User: A phenylalanine on a helix, next to a short strand, marks the site I want a nanobody to bind. The target is a helix-turn-helix domain-containing protein from Flavobacteriaceae.

Target: MSLQFITNDRFLFDINLITKRKIFTLTETDGKNLLNQLTLFMTEEKPYLDGAISLTAIAGSLDVNPKALSFVINEHLHKNFNNYINDWRIEEVKKRLNNKEYNQLKMLTIAFECGFNSKSTFNLAFKRATGLSPTEYRKL

Starting nanobody: QLQLVESGGGLVQAGGSMRLSCAASRNTDDYIVGWHRQAPGKQRELVAKIGLVVIYYADSVKGRFTISRDNTKNTVYLQMNSLKVEDTAVYYCAARLMGGSETYWGQGTQVTVSS

Folding the sequences together gives this model.
Amino acid sequence: MSLQFITNDRFLFDINLITKRKIFTLTETDGKNLLNQLTLFMTEEKPYLDGAISLTAIAGSLDVNPKALSFVINEHLHKNFNNYINDWRIEEVKKRLNNKEYNQLKMLTIAFECGFNSKSTFNLAFKRATGLSPTEYRKL
Amino acid sequence: QLQLVESGGGLVQAGGSMRLSCAASRNTDDYIVGWHRQAPGKQRELVAKIGLVVIYYADSVKGRFTISRDNTKNTVYLQMNSLKVEDTAVYYCAARLMGGSETYWGQGTQVTVSS
């Protein structure tokens, strides 16, 4: 939380709160800076592990408008918010599958702990990210 | 399907101004609509985009170009001021549904900035 409020984004957040119905104007540099802050937040706070996380909650933590955040994710990463979060969750699943501490856990238990709320969503995200079903991947 | 028709291009002297229009075949409230350009021998590059609450500019045009939308006419505009020879390109209107992957393109309009 504290890191994202030290930079120029605090000033942008204050403007957005004052002008809530105003169109936000961003440059490519502004978008890259927001993505860097987002990536740092994801890495350090791991909000994707919370199954109830939302675009609005993350945007609030970064002091930005949710639609501006969604736009920047889409423009630079070519993903919607849900796919962005699920990609982070899948990377965490893959890390845990390679960690001996998790050898005894069922795949779905690991997926739940990584923030997935349904088997179907997890299977689709996993297949999209790895090209394999979770069962196929674990047999490797 | 969404159709986009650009107009307003032509020849202008450096330092001059020009306004491009992109007329859409229907309402684009749920779309990100914008302008890209392709100069001779270069790849197509982003110029500006407008969504419902976000306007986004390439660094090279910020302060000189202004994108705007008139939803009553289903039209997006690009006001280009302080034009430079480097702005010479074919300008394309593009639209993409927010969260979608398919981009609809216009046919392009030539902008030529003479020194």

Expert: Every structure and outcome here comes from computation, with nothing measured in a lab. Numbering is sequential along each chain rather than by an antibody scheme. Each substitution is made in the best nanobody so far, the incumbent.

User: Does Y57N improve binding?

Expert: No, predicted binding is neither better nor worse. This CDR2 residue stops packing against target T25 but keeps its backbone hydrogen bonds to target L26 and E28, which probably matter more than the ring.

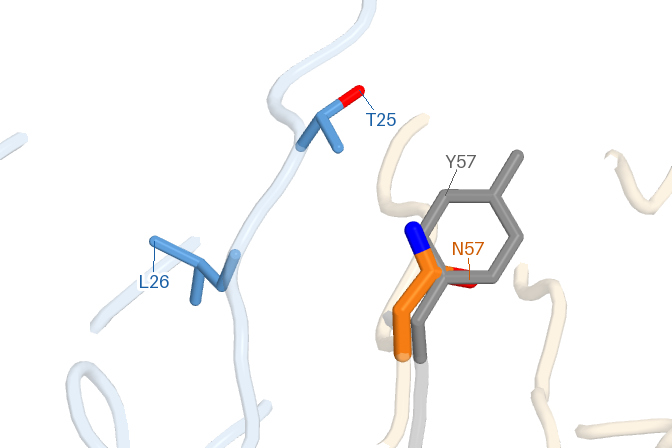
Y57N is shown by target T25 and L26, with the old side chain gray, the new one orange and target residues blue. Dashes in these pictures mark polar contacts in a single prediction; the description keeps to bonds found in a majority of the models.

User: Does Y56S reduce affinity?

Expert: Yes, predicted affinity falls. In CDR2, Y56 lies against target L26, T27, E28, F71, E75 and H76, and hydrogen-bonds to that histidine. The mutant cannot be placed reliably, but serine is presumably too small and polar to fill this space.

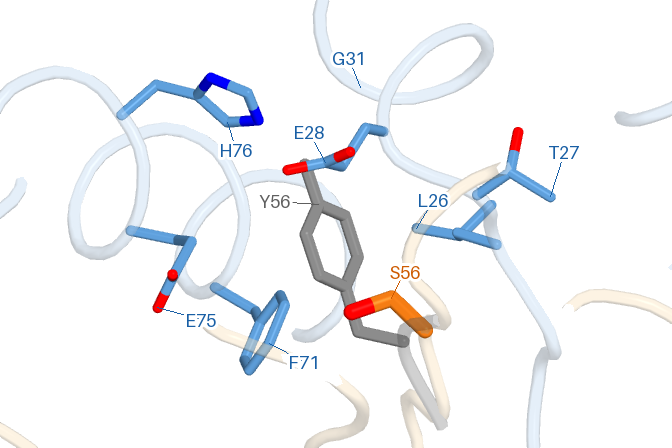
Y56S is overlaid on the incumbent's pose near target L26, F71, E75 and H76.

User: Is I55F worth synthesizing for tighter binding?

Expert: No, it is expected to bind worse. Binder I55 rests on target I23 and T25 while its backbone pairs with target F24 and L26. The mutant's pose is uncertain; a bulky ring may disturb that strand pairing.

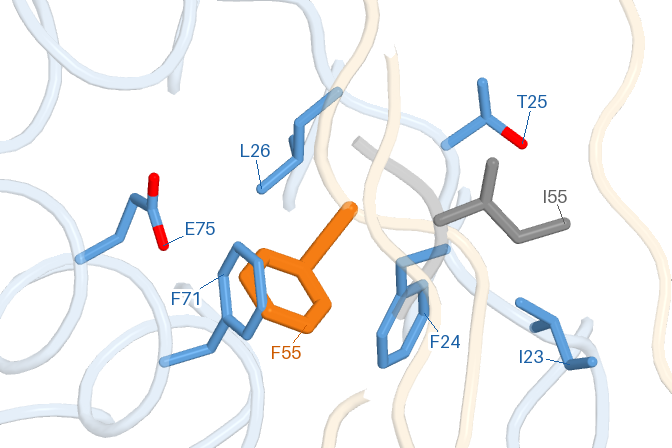
I55F is overlaid on the incumbent's pose near target I23, F24, T25 and L26.

User: Is Y57S stronger, weaker or unchanged?

Expert: Unchanged, by prediction. Like asparagine, serine gives up the contact with target T25 and preserves the backbone bonds, again suggesting that this position works through its main chain. The incumbent keeps Y57.

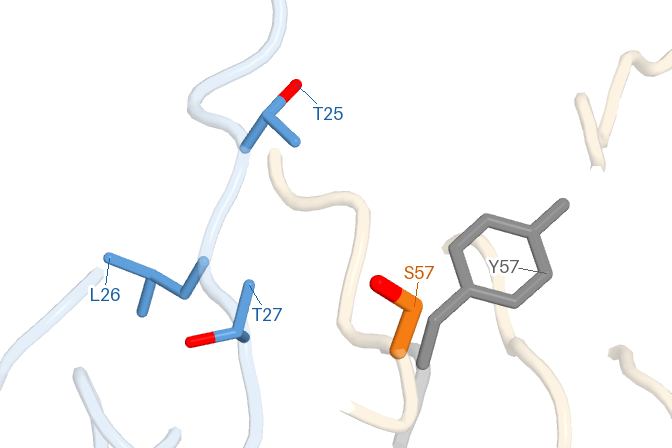
Y57S is shown by target T25, L26 and T27.

User: Is V54Y an improvement?

Expert: No, it is a predicted regression. In CDR2, V54 sits against A68 and F71 on the target's helix. No dependable pose emerges for the mutant, perhaps because tyrosine needs more room than the helix leaves.

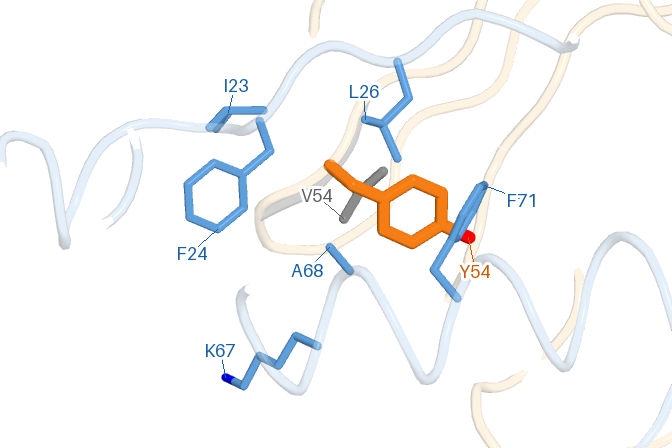
V54Y is overlaid on the incumbent's pose near target K67, A68 and F71.

User: Does L52D cost affinity?

Expert: No, computed affinity rises, and this mutant becomes the incumbent. The CDR2 leucine only grazes target I23 and K67, whereas aspartate forms a salt bridge with K67. A negative charge appears to make better use of this basic neighbour.

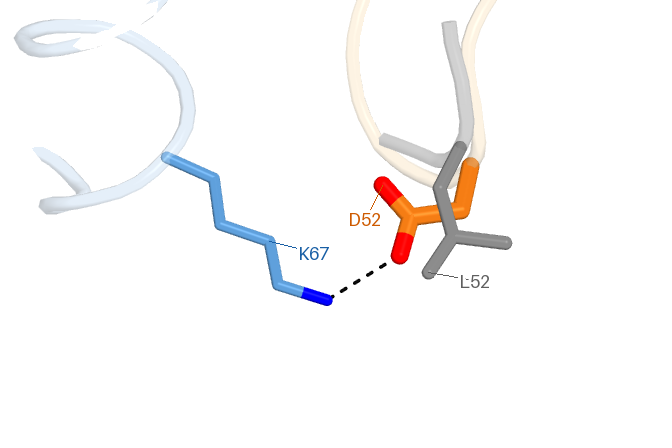
L52D is shown by target K67.

User: Would V53N be worth making?

Expert: Probably not, as modelled binding looks unchanged. Packing at this CDR2 position shifts from target K67 to I23, while the backbone bond to target F24 persists, which may explain the tolerance. Valine stays.

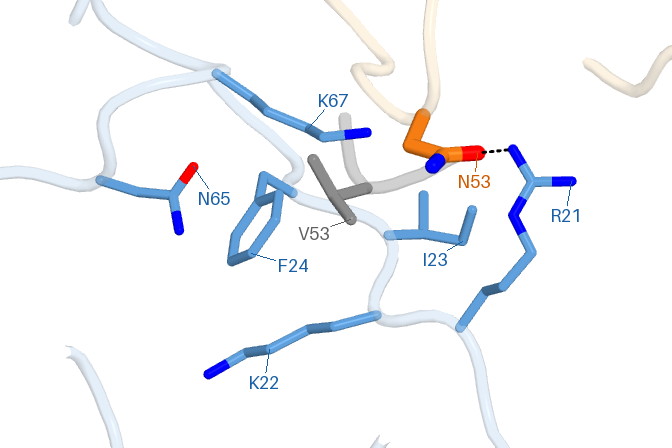
V53N is shown by target I23, F24 and K67.

User: How would you classify Y56L/M98F?

Expert: As a stronger predicted binder, so both substitutions carry forward. Binder L56 keeps tyrosine's packing with target L26, T27 and F71, but loses the E28 contact and the hydrogen bond to H76. In CDR3, M98 has no consistent partner, while F98 reaches target F71 and N74. Nonpolar cover around F71 plausibly helps, though this comparison cannot credit either substitution alone.

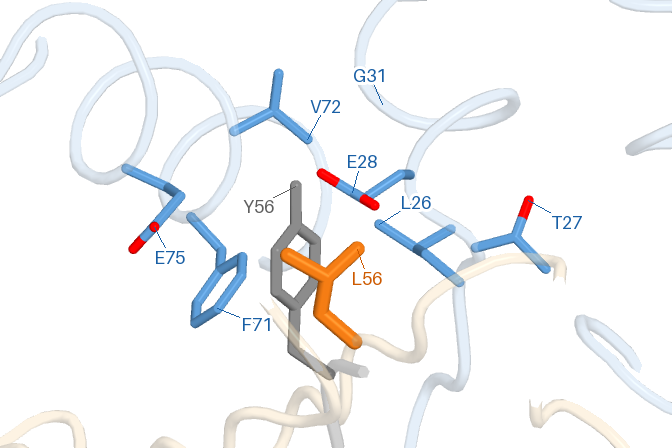
Y56L is shown by target L26, T27, E28 and F71.

User: Does L56E improve on that?

Expert: No, it is predicted to be far worse. The leucine contacts target L26, T27 and F71, and the mutant has no trustworthy pose. Burying a carboxylate there, near the target's acidic E28 and E75, is likely costly.

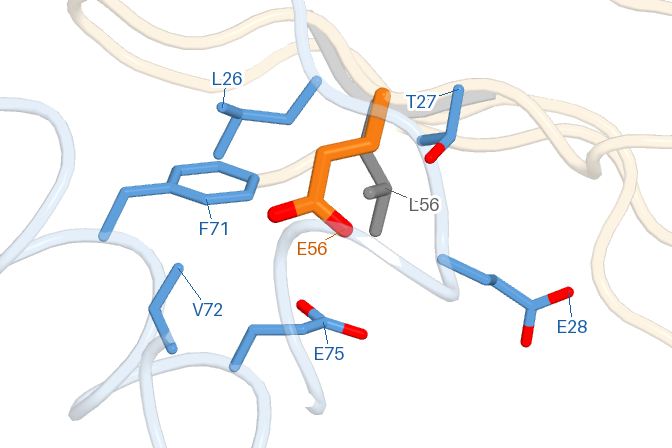
L56E is overlaid on the incumbent's pose near target L26, E28, F71 and E75.

User: Does V54M/L56F lower affinity?

Expert: Yes, predicted affinity drops sharply. Binder V54 and L56 both press on target L26 and F71, so enlarging them together may overcrowd a shared surface. The mutant's placement is unresolved, and neither substitution can be blamed separately.

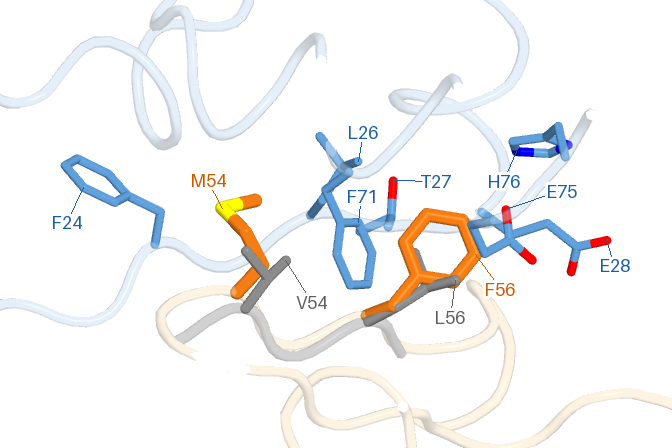
V54M/L56F is shown by target F24, L26, T27 and F71.

User: Should I synthesize F98G for tighter binding?

Expert: No, expect weaker binding. Glycine loses the ring's contacts with target F71 and N74 and finds no lasting replacement. This suggests F98 contributes in its own right, although glycine may also loosen CDR3.

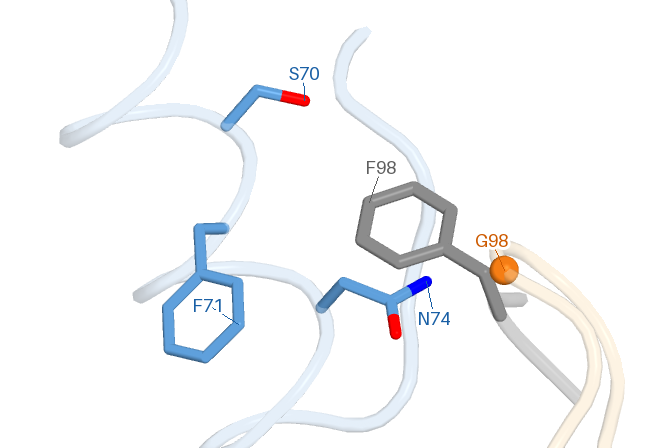
F98G is shown by target S70, F71 and N74.

User: Where does V53I fall: stronger, weaker or no change?

Expert: No change is predicted, so the incumbent stands. Valine touches target R21 and K67, while isoleucine touches I23, F24 and K67. As with asparagine, the backbone bond to target F24 survives and the side chain seems secondary.

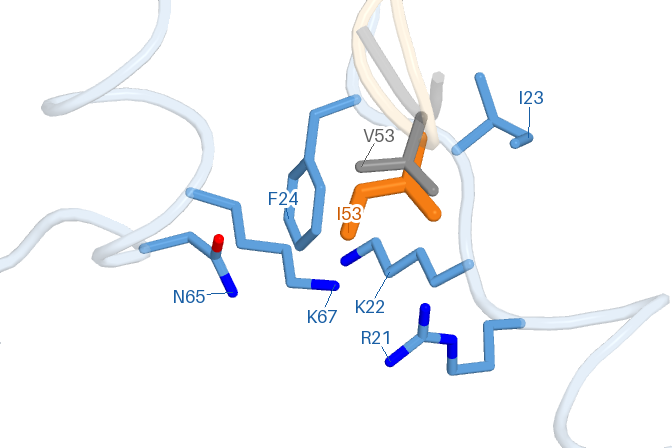
V53I is shown by target R21, I23, F24 and K67.

User: Does D52F make a better binder?

Expert: No, modelled binding worsens. In the incumbent, D52 forms a salt bridge with R21 on a target loop. Phenylalanine keeps a backbone hydrogen bond to that arginine and leans against it, but cannot pair with its charge. As with leucine, a nonpolar group seems less suitable here than an acid.

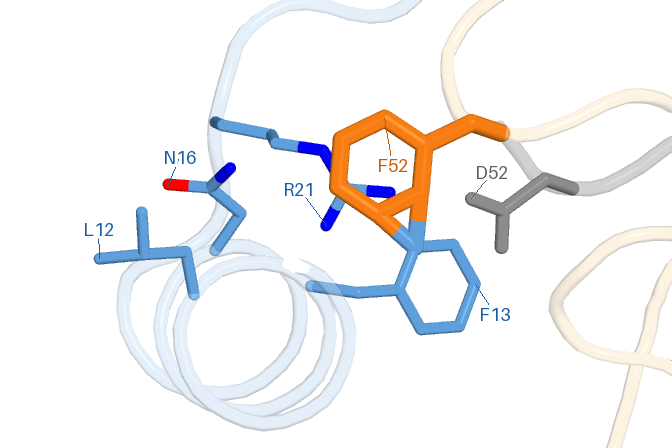
D52F is shown by target L12, F13, N16 and R21.

User: Does G51Y weaken binding?

Expert: No, predicted affinity increases, making this the incumbent. The CDR2 glycine scarcely reaches target F71, whereas tyrosine packs against it, probably filling unused space. Nearby, binder V53 gains contact with target I23, V54 with target K67 and F98 with target S70, while V54 leaves target L26.

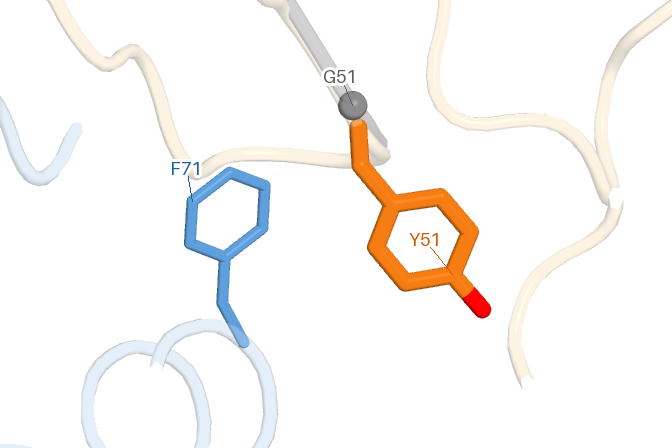
G51Y is shown by target F71.

User: Is K49Y/V53I worth making?

Expert: No, it is predicted to bind worse. In CDR2, tyrosine touches target F71 and E75 but gives up lysine's salt bridge to E75. Binder I53 keeps the backbone bond to target F24, while binder L56 loses contact with target L26 and E75. Since V53I alone is neutral in an earlier incumbent, K49Y is the likelier cause, possibly through the lost charge pair.

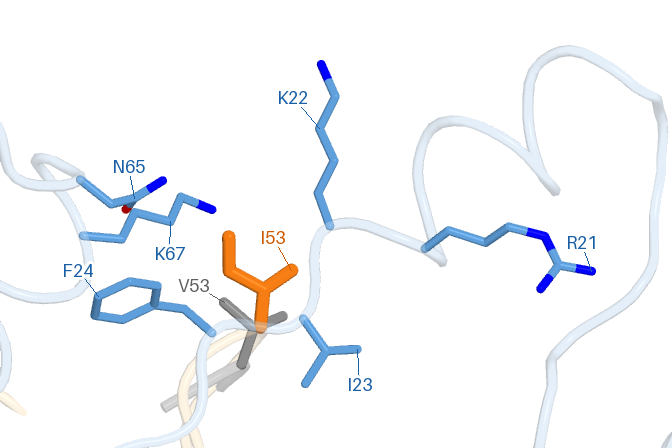
V53I is shown by target R21, I23, F24 and K67.

User: Which design ranks best overall?

Expert: The G51Y/L52D/Y56L/M98F mutant ranks far above the start, and its predicted interface carries moderate confidence.

Its sequence: QLQLVESGGGLVQAGGSMRLSCAASRNTDDYIVGWHRQAPGKQRELVAKIYDVVILYADSVKGRFTISRDNTKNTVYLQMNSLKVEDTAVYYCAARLFGGSETYWGQGTQVTVSS

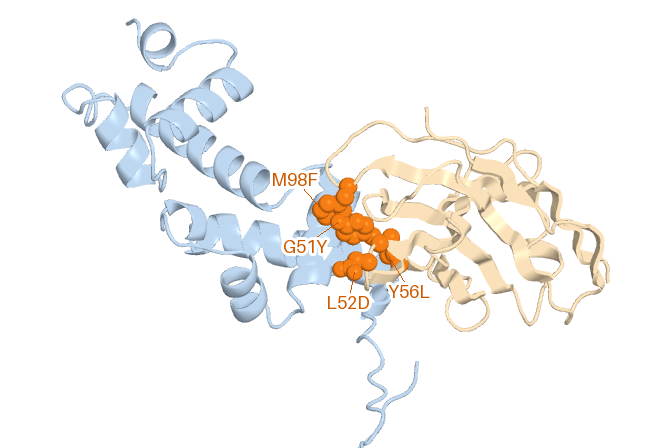
The whole complex shows the target in pale blue and the binder in pale orange, with the G51Y/L52D/Y56L/M98F side chains as orange spheres.

User: What does this target want from a binder?

Expert: The predictions favor a CDR2 backbone that pairs with the target's strand through binder positions 53, 55 and 57. Positions 53 and 57 tolerate the single substitutions tried, while 55 prefers isoleucine to phenylalanine.

They also favor surrounding target F71 with aromatic rings at binder 51 and 98, a compact valine at 54 and a hydrophobic residue such as leucine at 56. Complementary charges flank this patch: binder D52 meets target R21 and K67, and binder K49 and R96 meet target E75, though R96 is never varied.

They argue against serine or glutamate at 56, tyrosine at 54, enlarging 54 and 56 together, glycine at 98 and nonpolar residues at 52, and probably against replacing the lysine at 49 with tyrosine.